The target was NAD(P)H-hydrate epimerase from Halobacteria.

Target sequence: MDSTLFHTADGEPVPAVTAAEMRAVDRVAVETFGLSLLRMMENAGRNLAAAVREVRSGPVTVLAGSGGNGGGGLCCARHLANRELSVSVVLDRDPGELEGAARTQYETLSAMDVPIDVGTAALESADPAALVDALVGYGLDGALRGQAADLARATAKRDCPVVSLDVPSGINATTGAVVGPAVDPDQVVTLALPKTGLTETGAALRLADISIPAGVYEQLDSPYTSPFDDSYTVEIRRQ

Starting minibinder sequence: NEAVYEFAKKWSDILAILEEIAYNLAESESIDAGEADAIKAVLYPQVKIAEKLKKKYSPDGGIDYFGN

In silico complex, binder last:
């Protein structure tokens, strides 16, 4: 972990992680501590929804991939719809292809009156006041592909604020490298620890608490002091 | 297994290049919307296969963690 890249608004250093380091944190949290992906995803989706509500009043469109980041986006959509906001979802693939935690989030959402469509035509016909980017998080290797890439390209044609979950879809979470289409958000709600590649973004950064126990970091021999205080999110800044 | 992962990664990278070229041709109006759609219809199934192989043969065993 690297404590030289980010700090809170009060100047306290915040450890940053590579994609590989974050993957190890998630693995220990799930496999050793029994903190399920669904539980972390609920915290991510709720904190993302809170951030989105602060951006602009009006319709929200959520762009959701098929993995954990997409599941967090679907969770966010449910939280927003429960506040009687106008919410629509655009998936990057057929919902029959969703598995695991993302499928669970989809099934709950599909039982509600939230429109769920697939692909860029659905985004092009929408008129959102804000976009949520939940296509791919820290696990991206290489360029965005397929309909996720098409959706990322389509976000550049919109005039509304964009909020990305975890990292902007299309950037390498470790290096910040952009090798294909990428979302250029106004804000990133990054999860647990900031990814080292976020130094290369210009977006406003918020770090969201997903309730990972300090013992997880202890098991990984990683120094950890929680940056969270009275809130489940904290603004962070590049050094 | 490592060889399959490396193949799938390279295949996916090539498909991403082809997708970008097709997008740029459509944006410049060098091809029409019908031609762009036909190209996407061929590329998308291949992307799906390549990404599935990458996940299945990845060094971490393709576990669905929060980062994807």

All structures and statements about binding here came from computation, and none from experiment.

## Design 1: position 48

The mutation p.Lys48Leu, in the binder's second helix, ranked better and gave a new incumbent. Lys48 had formed a salt bridge with target Glu97, whereas leucine packed against target Arg93. Binder Lys52 took over the bridge to Glu97, and binder Glu51 switched from target Arg145 to Arg93. Leucine probably added nonpolar contact while a neighbor preserved the charge pairing.

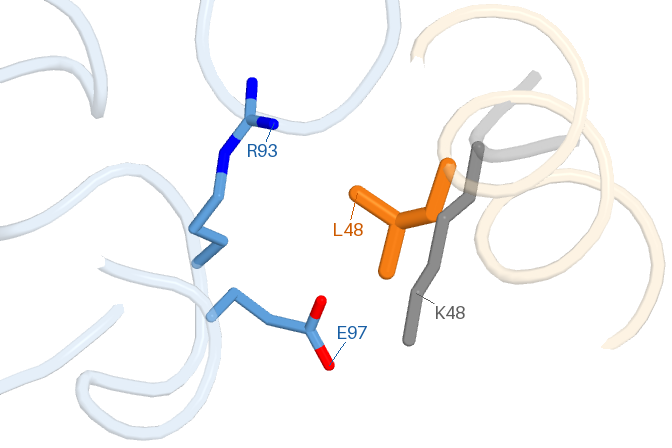
The p.Lys48Leu site, with the old side chain in gray, the new one in orange, and target Arg93 and Glu97 in blue. Only one of the repeated predictions is pictured each time, with dashes for its possible hydrogen bonds; the text counts only contacts that most of the models share.

## Design 2: position 66

With p.Phe66Trp, in the binder's C-terminal loop, the design ranked worse and was set aside. Phenylalanine had sat in a largely hydrophobic pocket that included target Leu37, Met40, Met41, Ala44, Leu191 and Ile210. Tryptophan kept much of this packing and hydrogen-bonded to target Asp26, but lost Ala44 and Ile210, suggesting that the larger ring could not settle as deeply.

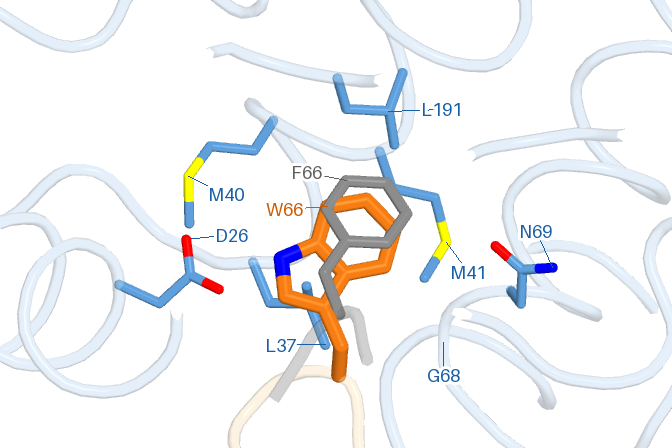
The p.Phe66Trp site with target Asp26, Leu37, Met40, Met41 and Leu191.

## Design 3: positions 20 and 36

Together, p.Glu20Gln in the first helix and p.Ala36Tyr in the second ranked better, and both were carried forward. Glu20 had only grazed target Arg153, while glutamine hydrogen-bonded to it. Ala36 had made no lasting contact, and tyrosine merely brushed target Asp150 and Arg153. Binder Tyr65 also gained a hydrogen bond to target Glu31. Neither mutation could be credited alone.

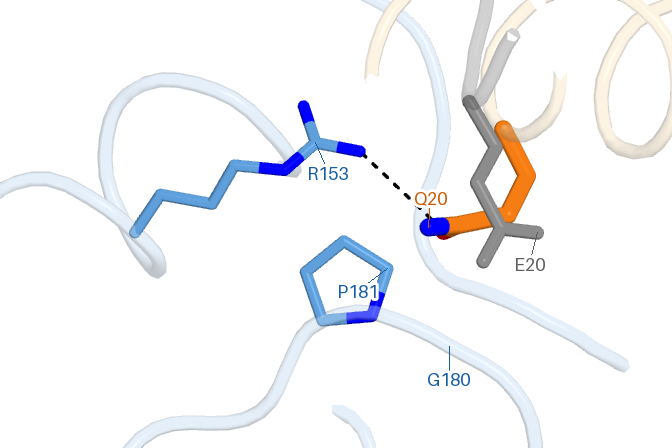
The p.Glu20Gln site with target Arg153, Gly180 and Pro181.

## Design 4: position 51

Introducing p.Glu51Pro into the second helix produced a design that ranked far worse, so glutamate stayed. Glu51 had formed a salt bridge with target Arg93, and with proline no reliable binding arrangement was predicted. Proline removed the charge and, lacking a backbone amide hydrogen, may also have distorted the helix.

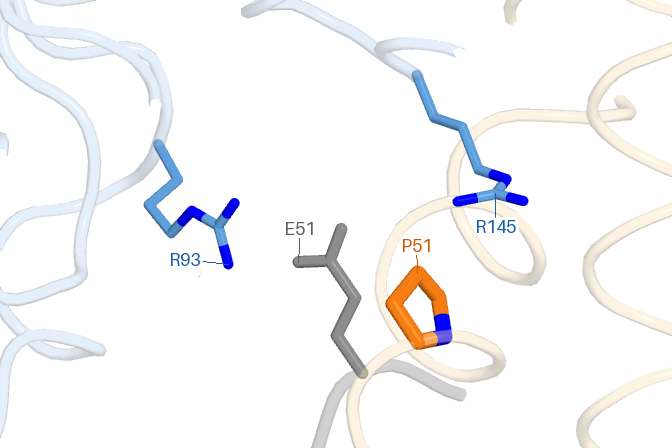
The p.Glu51Pro site with target Arg93 and Arg145.

## Design 5: positions 19 and 68

The pair p.Glu19Tyr and p.Asn68Asp ranked far worse and was discarded. In the first helix, Glu19 had packed on target Arg145 and hydrogen-bonded to the backbone of Gly146; tyrosine only lay against Gly146. The binder's last residue shifted its backbone hydrogen bond from target Gly68 to Asn69. Binder Tyr44 also lost its contacts with target Gln147 and Asp150. Disruption around Gly146 was a plausible cause, although the mutations were not separated.

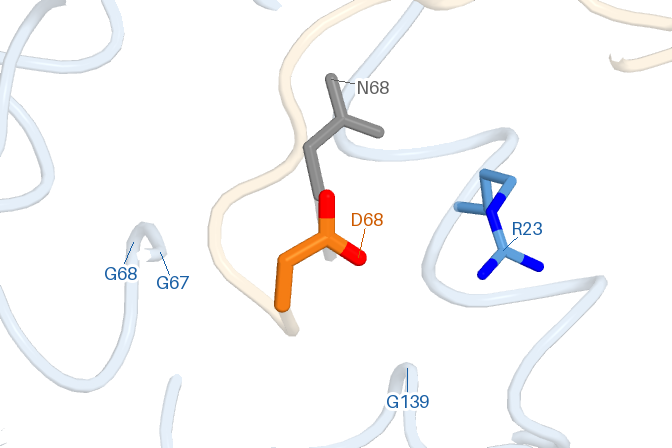
The p.Asn68Asp site with target Arg23, Gly67, Gly68 and Gly139.

## Design 6: position 24

A new incumbent came from p.Asn24Lys, in the first helix, which ranked better. Neither residue touched the target consistently, so any benefit was presumably indirect. Nearby, binder Glu19 gained a salt bridge with target Arg153, though it also approached the like-charged Asp150. Binder Gln20 moved its hydrogen bond from Arg153 to the backbone of target Val179.

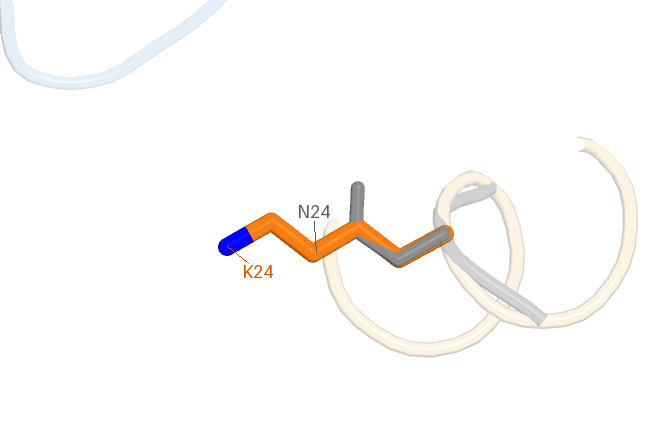
The p.Asn24Lys site, with no target residue close enough to be drawn.

## Design 7: position 19

On its own, p.Glu19Met ranked far worse, and the incumbent stood. Glutamate had engaged target Arg145, the Gly146 backbone and Arg153, whereas methionine held no stable contact. Binder Gln20 also lost its bond to target Val179. Since tyrosine had likewise failed to keep the Gly146 hydrogen bond, the site appeared to need a carboxylate more than bulk.

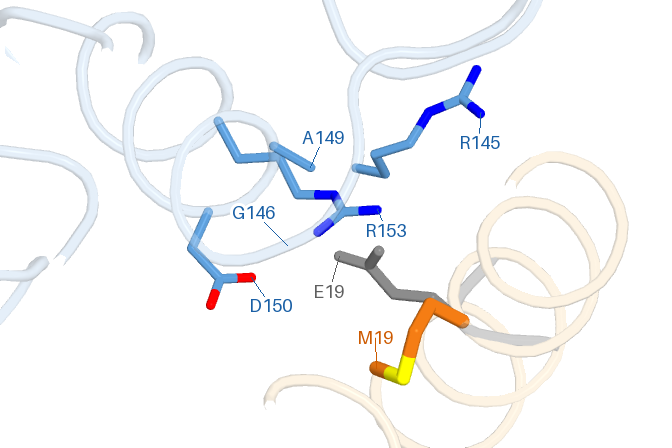
The p.Glu19Met site with target Arg145, Gly146, Asp150 and Arg153.

## Design 8: position 44

The second-helix mutation p.Tyr44Arg ranked far worse and was not kept. Tyrosine had packed across target Gly146, Gln147 and Asp150, hydrogen-bonding to Asp150 and the Gly146 backbone. Arginine retained the Gly146 contacts and formed a salt bridge with Asp150, but packed less widely and came close to the positive target Arg153. Binder Leu48 and Lys52 also lost their partners. The new bridge apparently could not replace the ring.

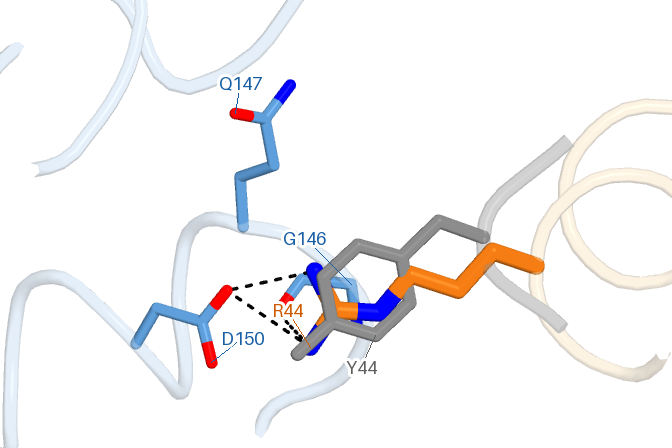
The p.Tyr44Arg site with target Gly146, Gln147 and Asp150.

## Design 9: position 20

Shortening a first-helix side chain through p.Gln20Asn gave a design that ranked worse, leaving glutamine in place. Asparagine hydrogen-bonded to target Arg153 instead of the Val179 backbone. With one methylene fewer, its amide probably could not reach Val179.

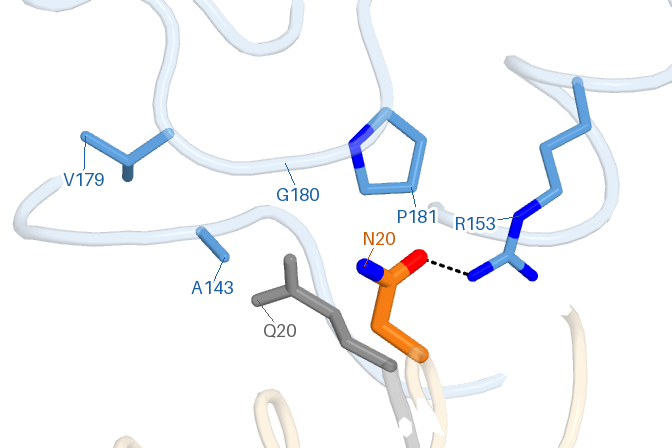
The p.Gln20Asn site with target Arg153, Val179, Gly180 and Pro181.

## Design 10: position 52

The mutation p.Lys52Arg, in the second helix, ranked about the same and did not displace the incumbent. Both positively charged side chains formed a salt bridge with target Glu97, consistent with their being interchangeable here.

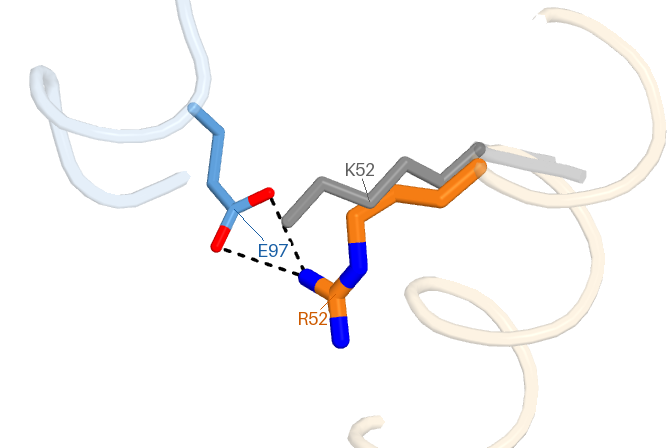
The p.Lys52Arg site with target Glu97.

## Design 11: position 52

The ranking was essentially unchanged by p.Lys52Asn, and lysine was retained. A hydrogen bond replaced the salt bridge to target Glu97, against which binder Leu48 now also packed. A neutral polar side chain therefore seemed sufficient at this position.

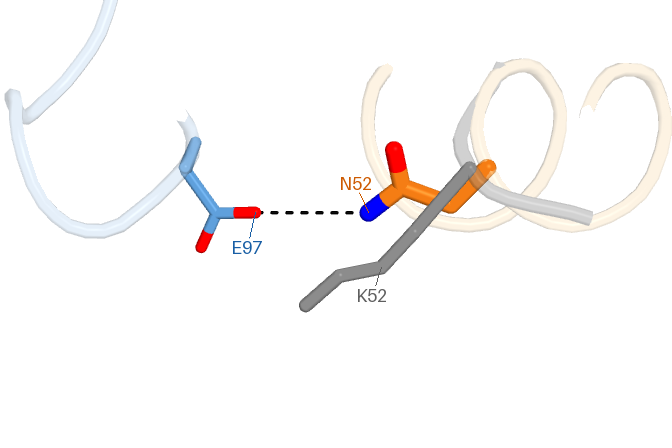
The p.Lys52Asn site with target Glu97.

## Design 12: position 44

The design carrying p.Tyr44Gln ranked far worse and was dropped. Glutamine only skimmed target Asp92, Gly146 and Gln147, losing tyrosine's packing and hydrogen bonds. Taken with the arginine result, this suggested that flexible polar side chains could not substitute for a flat ring bearing a hydroxyl.

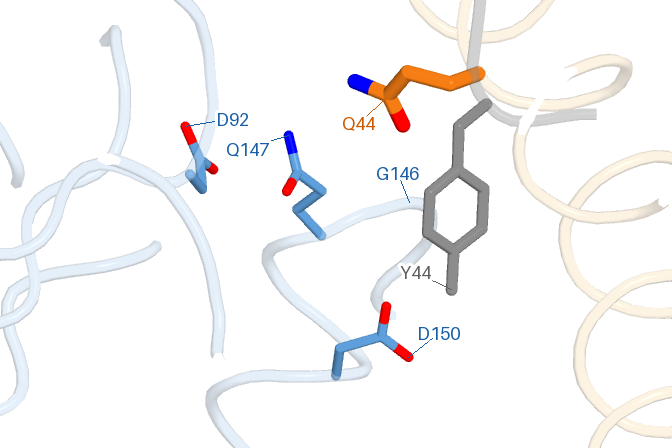
The p.Tyr44Gln site with target Asp92, Gly146, Gln147 and Asp150.

## Design 13: positions 19 and 68

Combined, p.Glu19Met and p.Asn68Asp ranked far worse, and neither was adopted. Met19 lost glutamate's polar interactions and scarcely reached target Arg153. Asp68 gained a salt bridge with target Arg23, but binder Asp64, Tyr65 and Gly67 lost hydrogen bonds. Methionine alone had already caused a large drop, which the new bridge did not rescue.

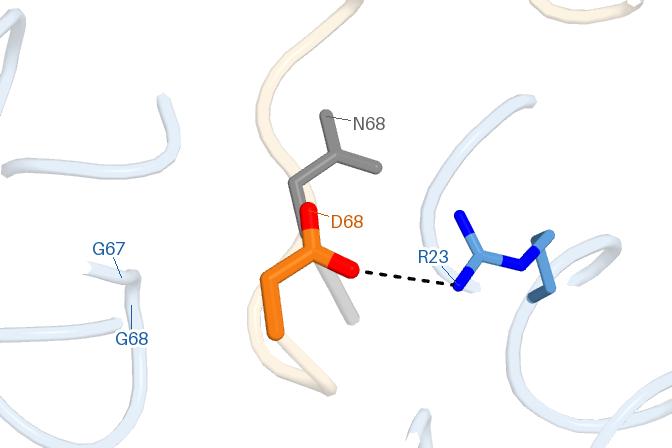
The p.Asn68Asp site with target Arg23, Gly67 and Gly68.

## Design 14: positions 63 and 68

The loop mutations p.Ile63Lys and p.Asn68Asp ranked about level with the incumbent, which was retained. Ile63 had lightly touched target Val30 and Glu31, while lysine formed a salt bridge with Glu31. Asp68 kept the backbone bond to target Gly68 and added one to Asn69. These gains may have been offset as binder Lys55 and Asp60 lost their bridges to target Glu99 and Arg27, respectively.

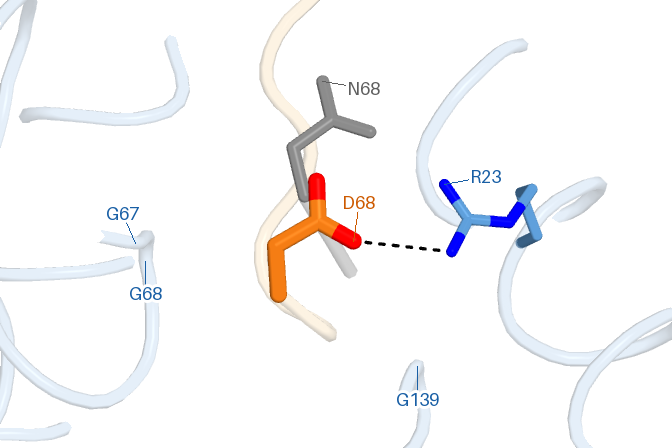
The p.Asn68Asp site with target Arg23, Gly67, Gly68 and Gly139.

## Design 15: positions 11 and 68

When p.Trp11Leu in the first helix accompanied p.Asn68Asp, the design ranked worse and was rejected. Neither residue at position 11 made persistent target contact, and Asp68 again bonded to the backbone of target Gly68 and Asn69. However, binder Lys9, Glu19 and Glu51 lost their bridges to target Asp141, Arg153 and Arg145, respectively. Tryptophan may have supported the binder's own fold, but its effect was not isolated.

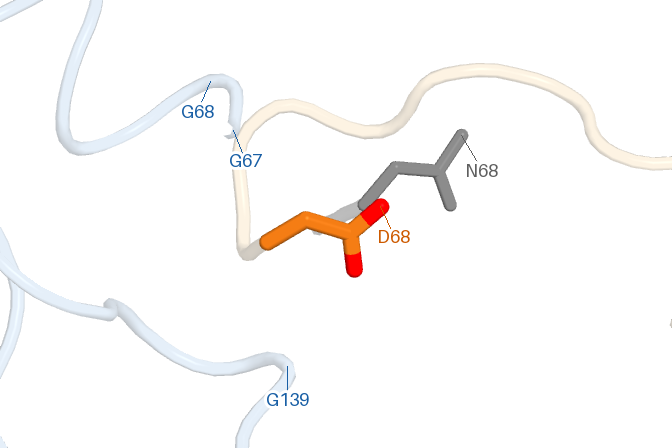
The p.Asn68Asp site with target Gly67, Gly68 and Gly139.

## The resulting binder

The best overall was design 6, carrying p.Glu20Gln, p.Asn24Lys, p.Ala36Tyr and p.Lys48Leu. It ranked far better than the starting design, and its interface was predicted with confidence.

Final sequence: NEAVYEFAKKWSDILAILEQIAYKLAESESIDAGEYDAIKAVLYPQVLIAEKLKKKYSPDGGIDYFGN

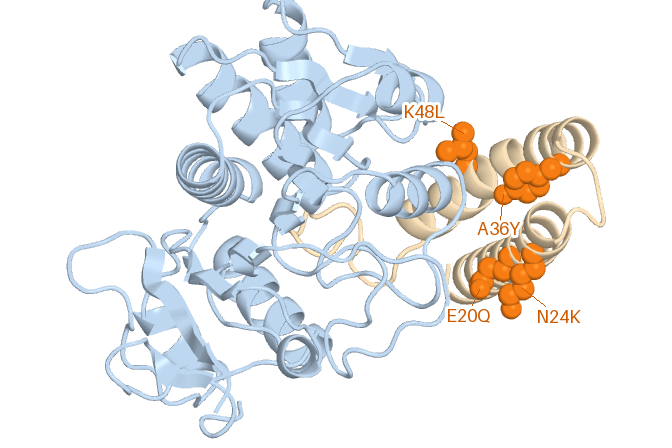
The final complex, with the target in pale blue, the binder in pale orange, and side chains that differ from the start as orange spheres.

## What the predictions favored

The predictions favored a binder that gripped the target's Arg145–Arg153 stretch with glutamate at position 19 and tyrosine at 44, while filling the pocket around target Met40 and Leu191 with phenylalanine at 66. Binder Asp13 and Glu51 supplied negative charge toward target Arg145, although Asp13 was never varied. Leucine was preferred to lysine at binder position 48, glutamine to asparagine at 20, and lysine to asparagine at 24. Position 52 accepted lysine, arginine or asparagine opposite target Glu97.

The computed rankings argued against methionine and probably tyrosine at binder position 19, flexible polar residues at 44, proline at 51, and a larger ring at 66. Added salt bridges did not ensure better predicted binding when existing packing or hydrogen bonds were lost.